# Side-chain recognition between a nanobody and a TfoX N-terminal domain

The target is a bacterial TfoX N-terminal domain-containing protein, possibly a single domain of it. Its site spans a helix, several strands and nearby loops, and mixes lysines with methionines and aromatic residues.

Target sequence: MGTKGDKLTPVSQAAAEQLVSRLAKVEGISAKKMFGGHGIFHQGKMFGIVDSKGNVYFKVNDSSYKKYAEQDSHKHGKMPYYSVPVKVLENEVTLLEWAWESIEISKL

Starting nanobody: ELQLVESGGGLVQAGGSLTVSCAASGFPLSIYLMGWSRQAPGKERELVAMIIDRLYTEYADTVEGRFTISRDNAKNTLYLQMNSLKPEDTAMYYCVADLLLIVISGENDFDYWGQGTQVTVSG

Structures and outcomes are computed, not measured: binding changes reflect how a prediction model rates each variant's interface. Numbering is sequential along each chain and follows no antibody scheme. Each trial modifies the best design so far, called the reference.

Initially, the binder's CDR3 loop hydrogen-bonds along the target strand from Ala31 to Lys33. CDR2 and the adjacent framework cover a nonpolar patch around target Met34, Phe35 and Met79.

## Trial 1: Asp98 to Gln

Swapping CDR3 Asp98 to Gln is expected to reduce affinity greatly. The aspartate forms a salt bridge with target Lys32, which a neutral amide cannot preserve. The variant has no reliable placement on the target, so lost charge pairing is an inferred cause.

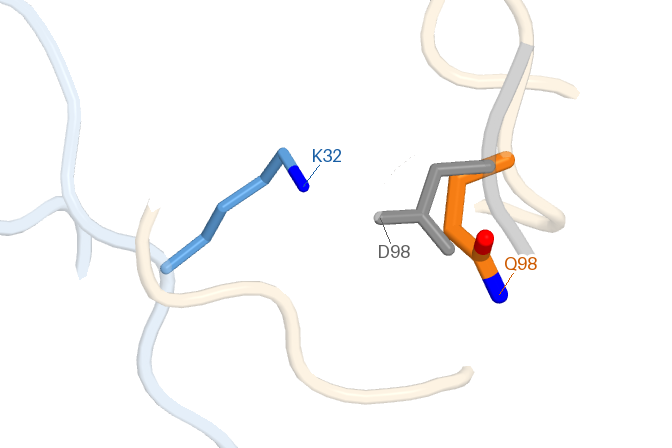
Asp98 to Gln near target Lys32, overlaid on the reference pose, with the old side chain gray, the new one orange and the target blue. Only one of the repeated predictions is pictured each time, with dashes for its possible hydrogen bonds; the text follows the consensus of the predictions, so the two can differ.

## Trial 2: Glu107 to Asp

Changing CDR3 Glu107 to Asp is predicted to destabilize the complex severely. Glutamate lies against target Lys33, whereas the variant cannot be placed with confidence. Aspartate keeps the charge but is one methylene shorter, suggesting that reach or backbone preference matters here.

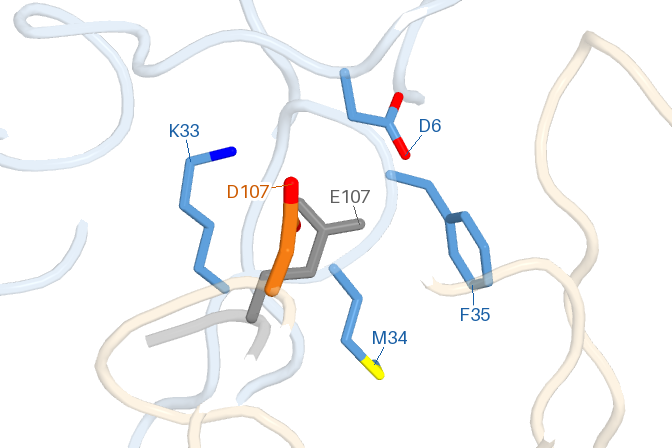
Glu107 to Asp on the reference pose, with target Asp6, Lys33, Met34 and Phe35.

## Trial 3: Ser105 to Gly and Glu107 to Arg

With Ser105 to Gly and Glu107 to Arg in CDR3, the modelled interaction gets much weaker. Ser105 pairs its backbone with target Ala31 and Lys33, and Glu107 flanks that lysine. Glycine may loosen the pairing and arginine may repel the lysine, but the new arrangement is uncertain.

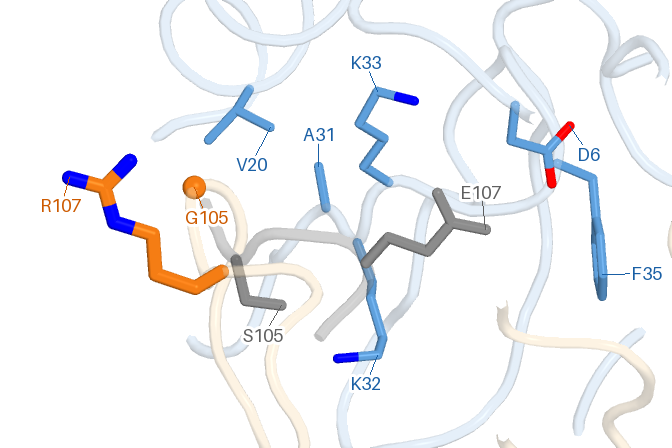
Ser105 to Gly and Glu107 to Arg on the reference pose, near target Ala31, Lys32 and Lys33.

## Trial 4: Glu58 to His and Glu107 to Asp

Combining Glu58 to His with Glu107 to Asp gives a far poorer predicted binder. In the reference, CDR2 Glu58 touches target Phe35; the variant's contacts are unresolved. Asp107 alone causes a large loss, so histidine cannot be judged.

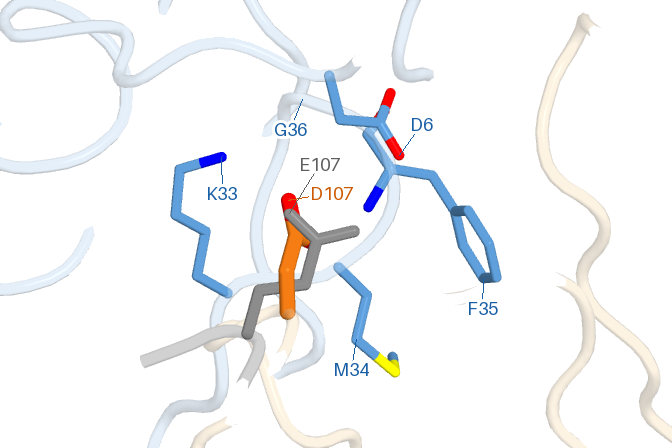
Glu107 to Asp on the reference pose, near target Asp6 and Lys33 through Gly36.

## Trial 5: Ile52 to Tyr and Glu107 to Asp

The predicted effect of Ile52 to Tyr with Glu107 to Asp is strongly negative. CDR2 Ile52 nestles among target Met34, Met46 and Met79. A phenol ring might crowd them, but no dependable pose emerges, and Asp107 could explain the loss by itself.

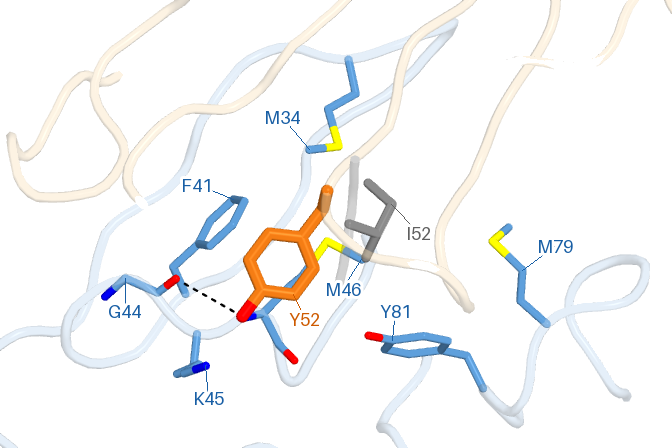
Ile52 to Tyr among target Met34, Phe41, Met46 and Met79.

## Trial 6: Tyr56 to Gln

Swapping CDR2 Tyr56 to Gln leaves predicted affinity about the same. The ring rests on target Met79 and Pro80, while glutamine only grazes these, Lys59 and Tyr81. Target Met79 also trades contact with binder Ile52 for Glu58. The ring appears dispensable, but without a gain the reference keeps it.

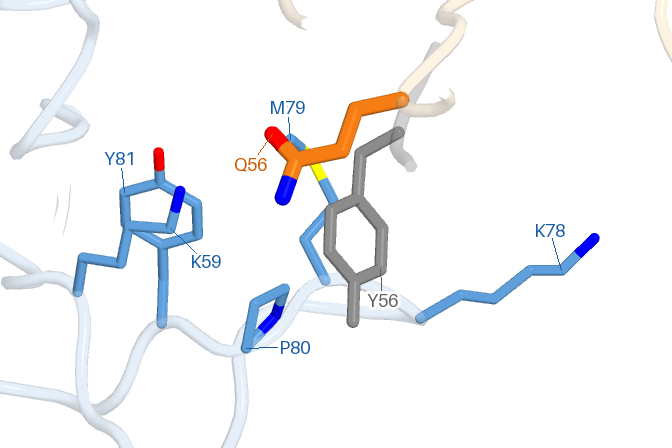
Tyr56 to Gln beside target Lys59, Met79, Pro80 and Tyr81.

## Trial 7: Asp53 to Tyr and Phe110 to Trp

Together, Asp53 to Tyr and Phe110 to Trp are expected to reduce affinity sharply. CDR2 Asp53 makes a salt bridge with target Lys59, and CDR3 Phe110 leans on target Lys32. Tyrosine removes a charge and tryptophan adds bulk. Either could be responsible, and the variant's position is too uncertain to tell.

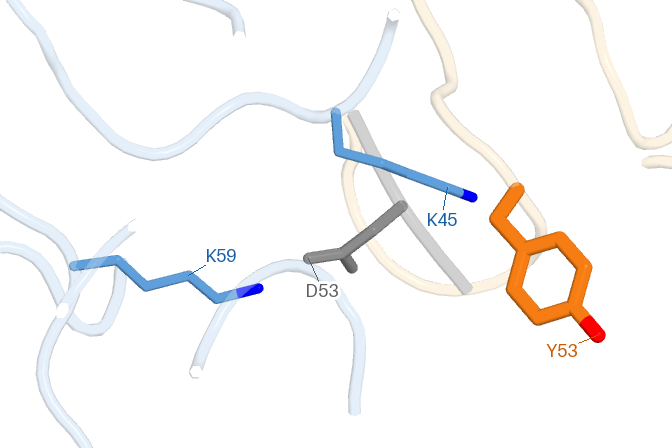
Asp53 to Tyr on the reference pose, with target Lys45 and Lys59.

## Trial 8: Glu107 to Trp

Glu107 to Trp makes the modelled interaction far weaker. The contact with target Lys33 gives way to an ill-defined complex. Since both a shorter acid and a large aromatic fare badly, glutamate's combination of length, flexibility and charge probably suits this position.

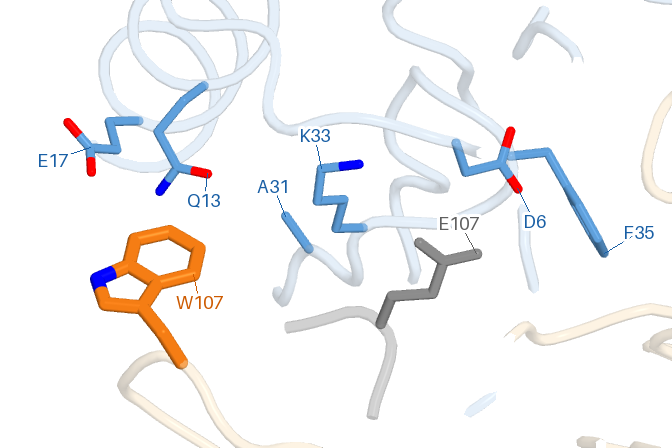
Glu107 to Trp on the reference pose, near target Gln13, Glu17, Lys33 and Phe35.

## Trial 9: Tyr56 to Phe and Phe110 to Arg

Pairing Tyr56 to Phe with Phe110 to Arg yields a poorer predicted binder. The nanobody sits differently: its residue 56 moves from target Met79 and Pro80 to Lys45 and Met46. Residue 110 leaves target Lys32 for Lys4, Asp6 and Lys7, and hydrogen-bonds to the Gly5 backbone. Repulsion between arginine and Lys32 is plausible, though neither swap is isolated.

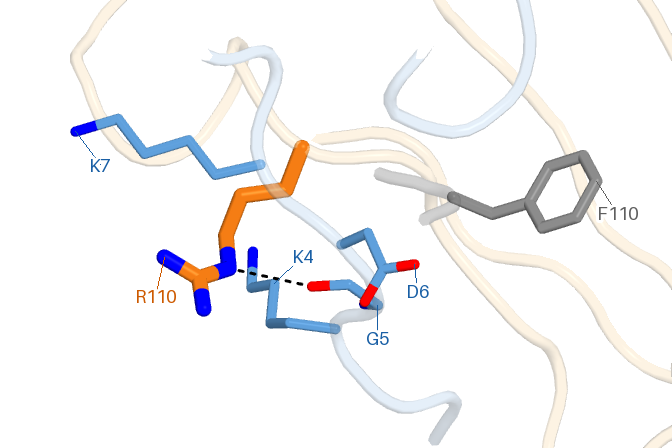
Phe110 to Arg near target Lys4 through Lys7, with the reference overlaid on the new pose.

## Trial 10: Leu33 to Tyr

In CDR1, Leu33 to Tyr is predicted to destabilize the complex greatly. Leucine fits against target Lys32 and Phe41, where a longer, rigid ring may lack room. The variant offers no trustworthy pose to confirm this.

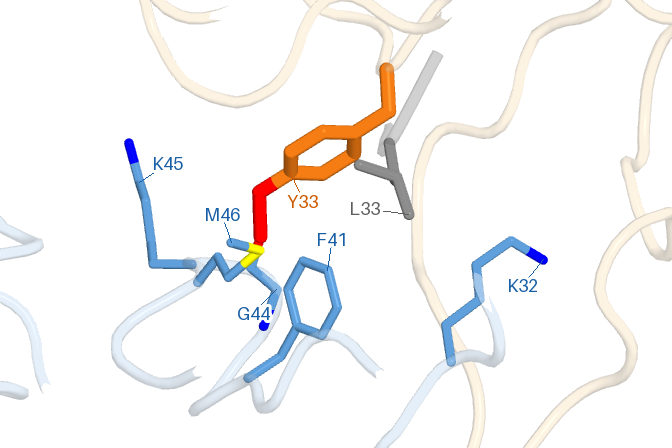
Leu33 to Tyr beside target Lys32, Phe41 and Met46.

## Trial 11: Ile104 to Phe and Glu107 to Asp

For Ile104 to Phe with Glu107 to Asp, the predicted effect is heavily negative. CDR3 Ile104 meets Glu17 and Val20 on the target helix, while the variant's contacts remain uncertain. The damaging Asp107 masks whatever phenylalanine does.

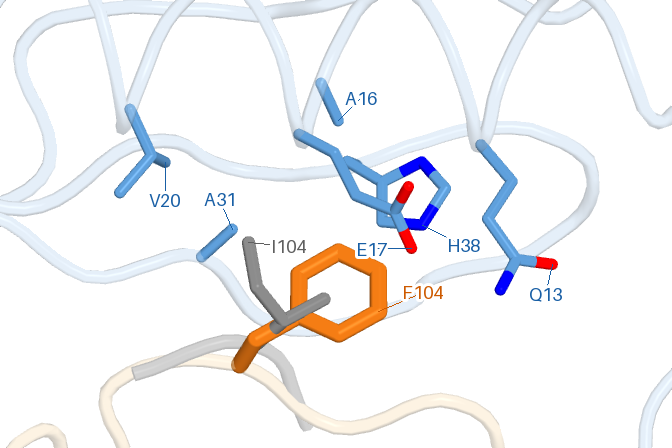
Ile104 to Phe near target Ala16, Glu17, Val20, Ala31 and His38.

## Trial 12: Thr57 to Ser and Ile104 to Phe

Thr57 to Ser together with Ile104 to Phe is expected to enhance affinity. Phenylalanine keeps the contacts with target Glu17 and Val20 and adds Ala16 and Ala31, spanning helix and strand. Binder Ser105 gains packing and a hydrogen bond with target Lys32, and binder Glu58 reaches target Met79.

CDR2 residue 57 makes no steady contact in either form. Fuller packing by the ring is therefore an attractive explanation, although the swaps' contributions cannot be separated. Both enter the new reference.

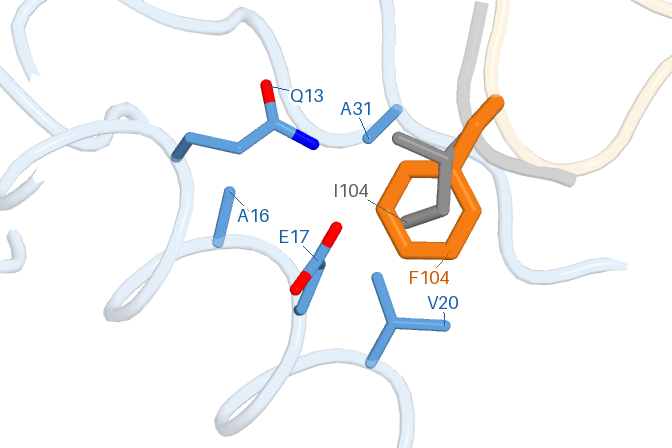
Ile104 to Phe with target Gln13, Ala16, Glu17, Val20 and Ala31.

## Trial 13: Phe110 to Glu

Phe110 to Glu produces a much poorer predicted binder. An acid might seem a natural partner for target Lys32, yet the pose changes and glutamate forms a salt bridge with target Lys4. Lysine also has a hydrocarbon stem, and the ring probably supplies packing that a charged replacement cannot.

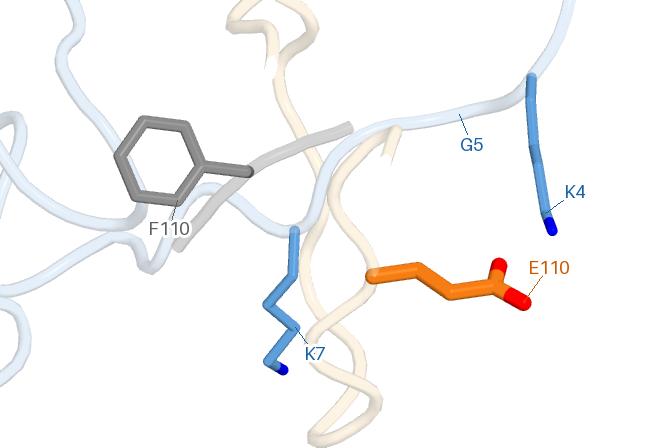
Phe110 to Glu near target Lys4, Gly5 and Lys7, with the reference overlaid on the new pose.

## Trial 14: Leu100 to Thr and Phe104 to Arg

After Leu100 to Thr and Phe104 to Arg, the modelled interaction gets much weaker. CDR3 Leu100 covers target Lys32, Phe41 and Gly44, whereas threonine makes only a backbone hydrogen bond with Gly44. Arg104 leaves the helix and bonds through its backbone to Lys32. Binder Val103 and Ser105 lose their backbone pairing with target Ala31, suggesting that nonpolar side chains hold the loop in register.

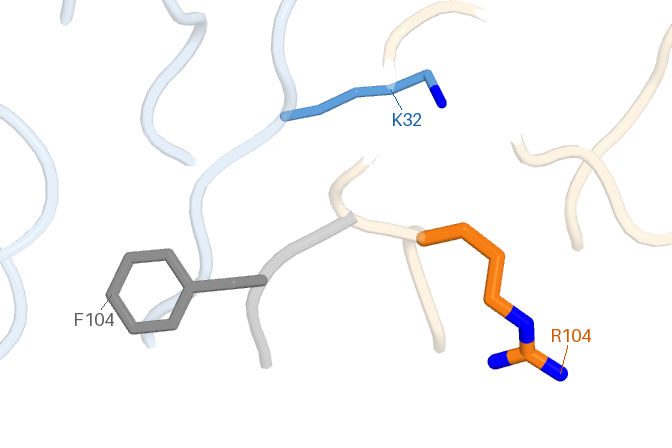
Phe104 to Arg near target Lys32, with the reference overlaid on the new pose.

## Trial 15: Glu58 to Met

Glu58 to Met is predicted to stabilize the complex. Both side chains contact target Phe35 and Met79, but methionine probably suits these nonpolar neighbours better because it brings no charge that must shed water. Elsewhere, binder Glu107 gains a backbone hydrogen bond with target Lys33, while binder Ile52 loses contact with target Met34. Met58 joins the reference.

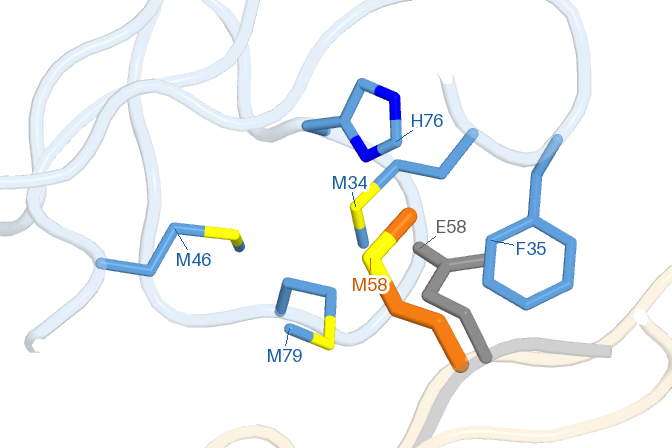
Glu58 to Met among target Met34, Phe35, Met46, His76 and Met79.

## Trial 16: Phe104 to Arg and Asp109 to Trp

Phe104 to Arg with Asp109 to Trp is expected to reduce affinity drastically. CDR3 residue 109 keeps its backbone hydrogen bond to target Lys32. Residue 104 exchanges packing against target Glu17, Val20 and Ala31 for a backbone bond to Lys32. Binder Val103 and Ser105 again unpair from Ala31, which points to the arginine shared with trial 14 without isolating it.

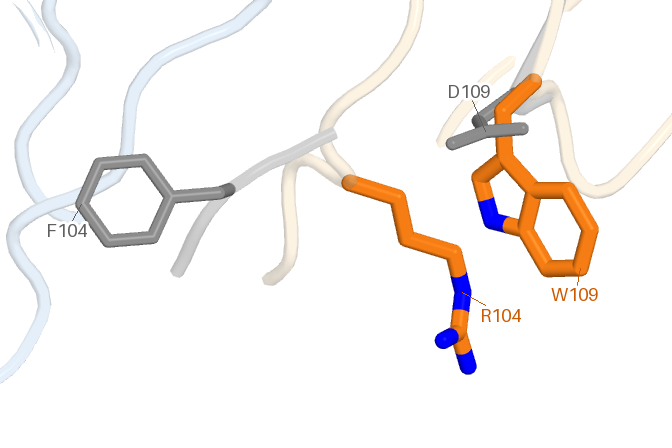
Phe104 to Arg and Asp109 to Trp, with the reference overlaid on the new pose and no target residue close enough to draw.

## Trial 17: Tyr56 to Trp

The predicted effect of Tyr56 to Trp is roughly neutral. The larger ring retains target Met79 and Pro80 and adds Lys78. As with glutamine, the extent of contact with this loop seems to matter little, and Tyr56 stays.

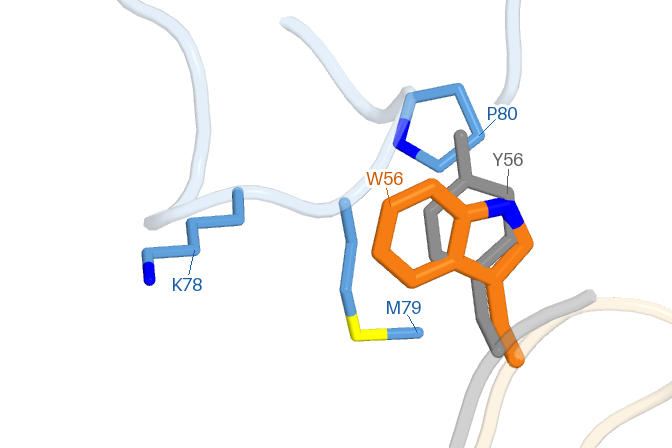
Tyr56 to Trp beside target Lys78, Met79 and Pro80.

## Trial 18: Ser57 to Val

Ser57 to Val weakens the modelled interaction. Serine just brushes target Met79 and valine has no steady partner, so direct contacts explain little. Binder Ile52 regains target Met34, while binder Glu107 loses its backbone bond with target Lys33, hinting at an indirect shift. Ser57 is retained.

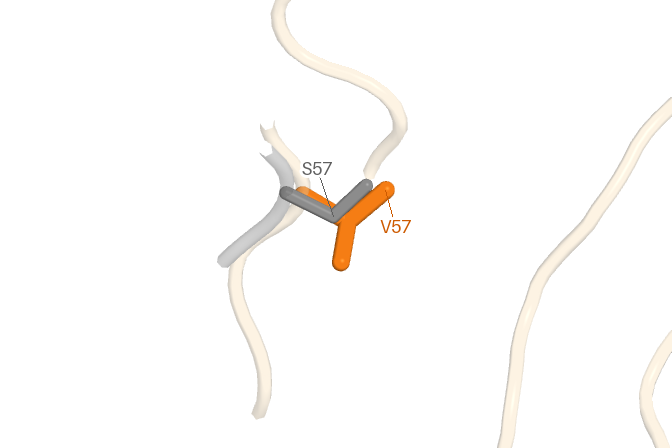
Ser57 to Val, with no target residue close enough to draw.

## What this target wants from a binder

The best design carries Thr57 to Ser, Glu58 to Met and Ile104 to Phe. It is a far better predicted binder than the start, with a confidently modelled interface.

Final nanobody: ELQLVESGGGLVQAGGSLTVSCAASGFPLSIYLMGWSRQAPGKERELVAMIIDRLYSMYADTVEGRFTISRDNAKNTLYLQMNSLKPEDTAMYYCVADLLLIVFSGENDFDYWGQGTQVTVSG

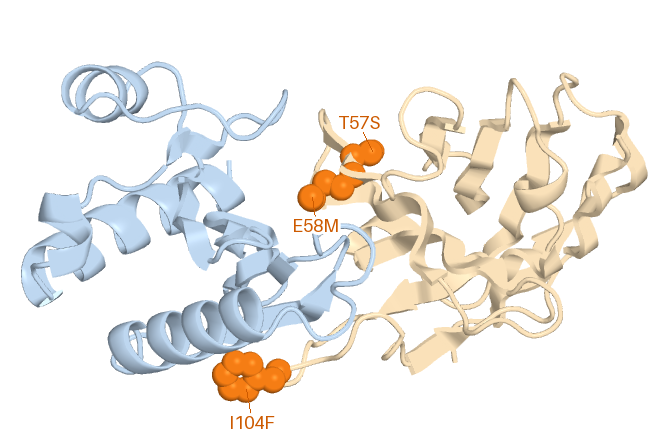
The final complex, with the target pale blue, the binder pale orange and side chains that differ from the start as orange spheres.

The predictions favor a CDR3 whose backbone, at Val103, Ser105 and Glu107, pairs with target Ala31 and Lys33. Around it they favor a large nonpolar residue at 104 against the helix, glutamate at 107 and phenylalanine at 110 against target Lys32. Asp98 and Leu33 are also worth keeping, although their initial contacts with Lys32 are not evident in the final model.

In CDR2 and the framework, the preferred design covers target Phe35, Met46 and Met79 with nonpolar side chains, including Ile52 and Met58, and retains Asp53 opposite target Lys59. Position 56 tolerates glutamine or tryptophan, while 57 favors serine over valine.

The predictions disfavor glutamine at 98, tyrosine at 33, aspartate or tryptophan at 107 and glutamate at 110. On the weaker evidence of paired swaps, they also argue against arginine at 104 or 110.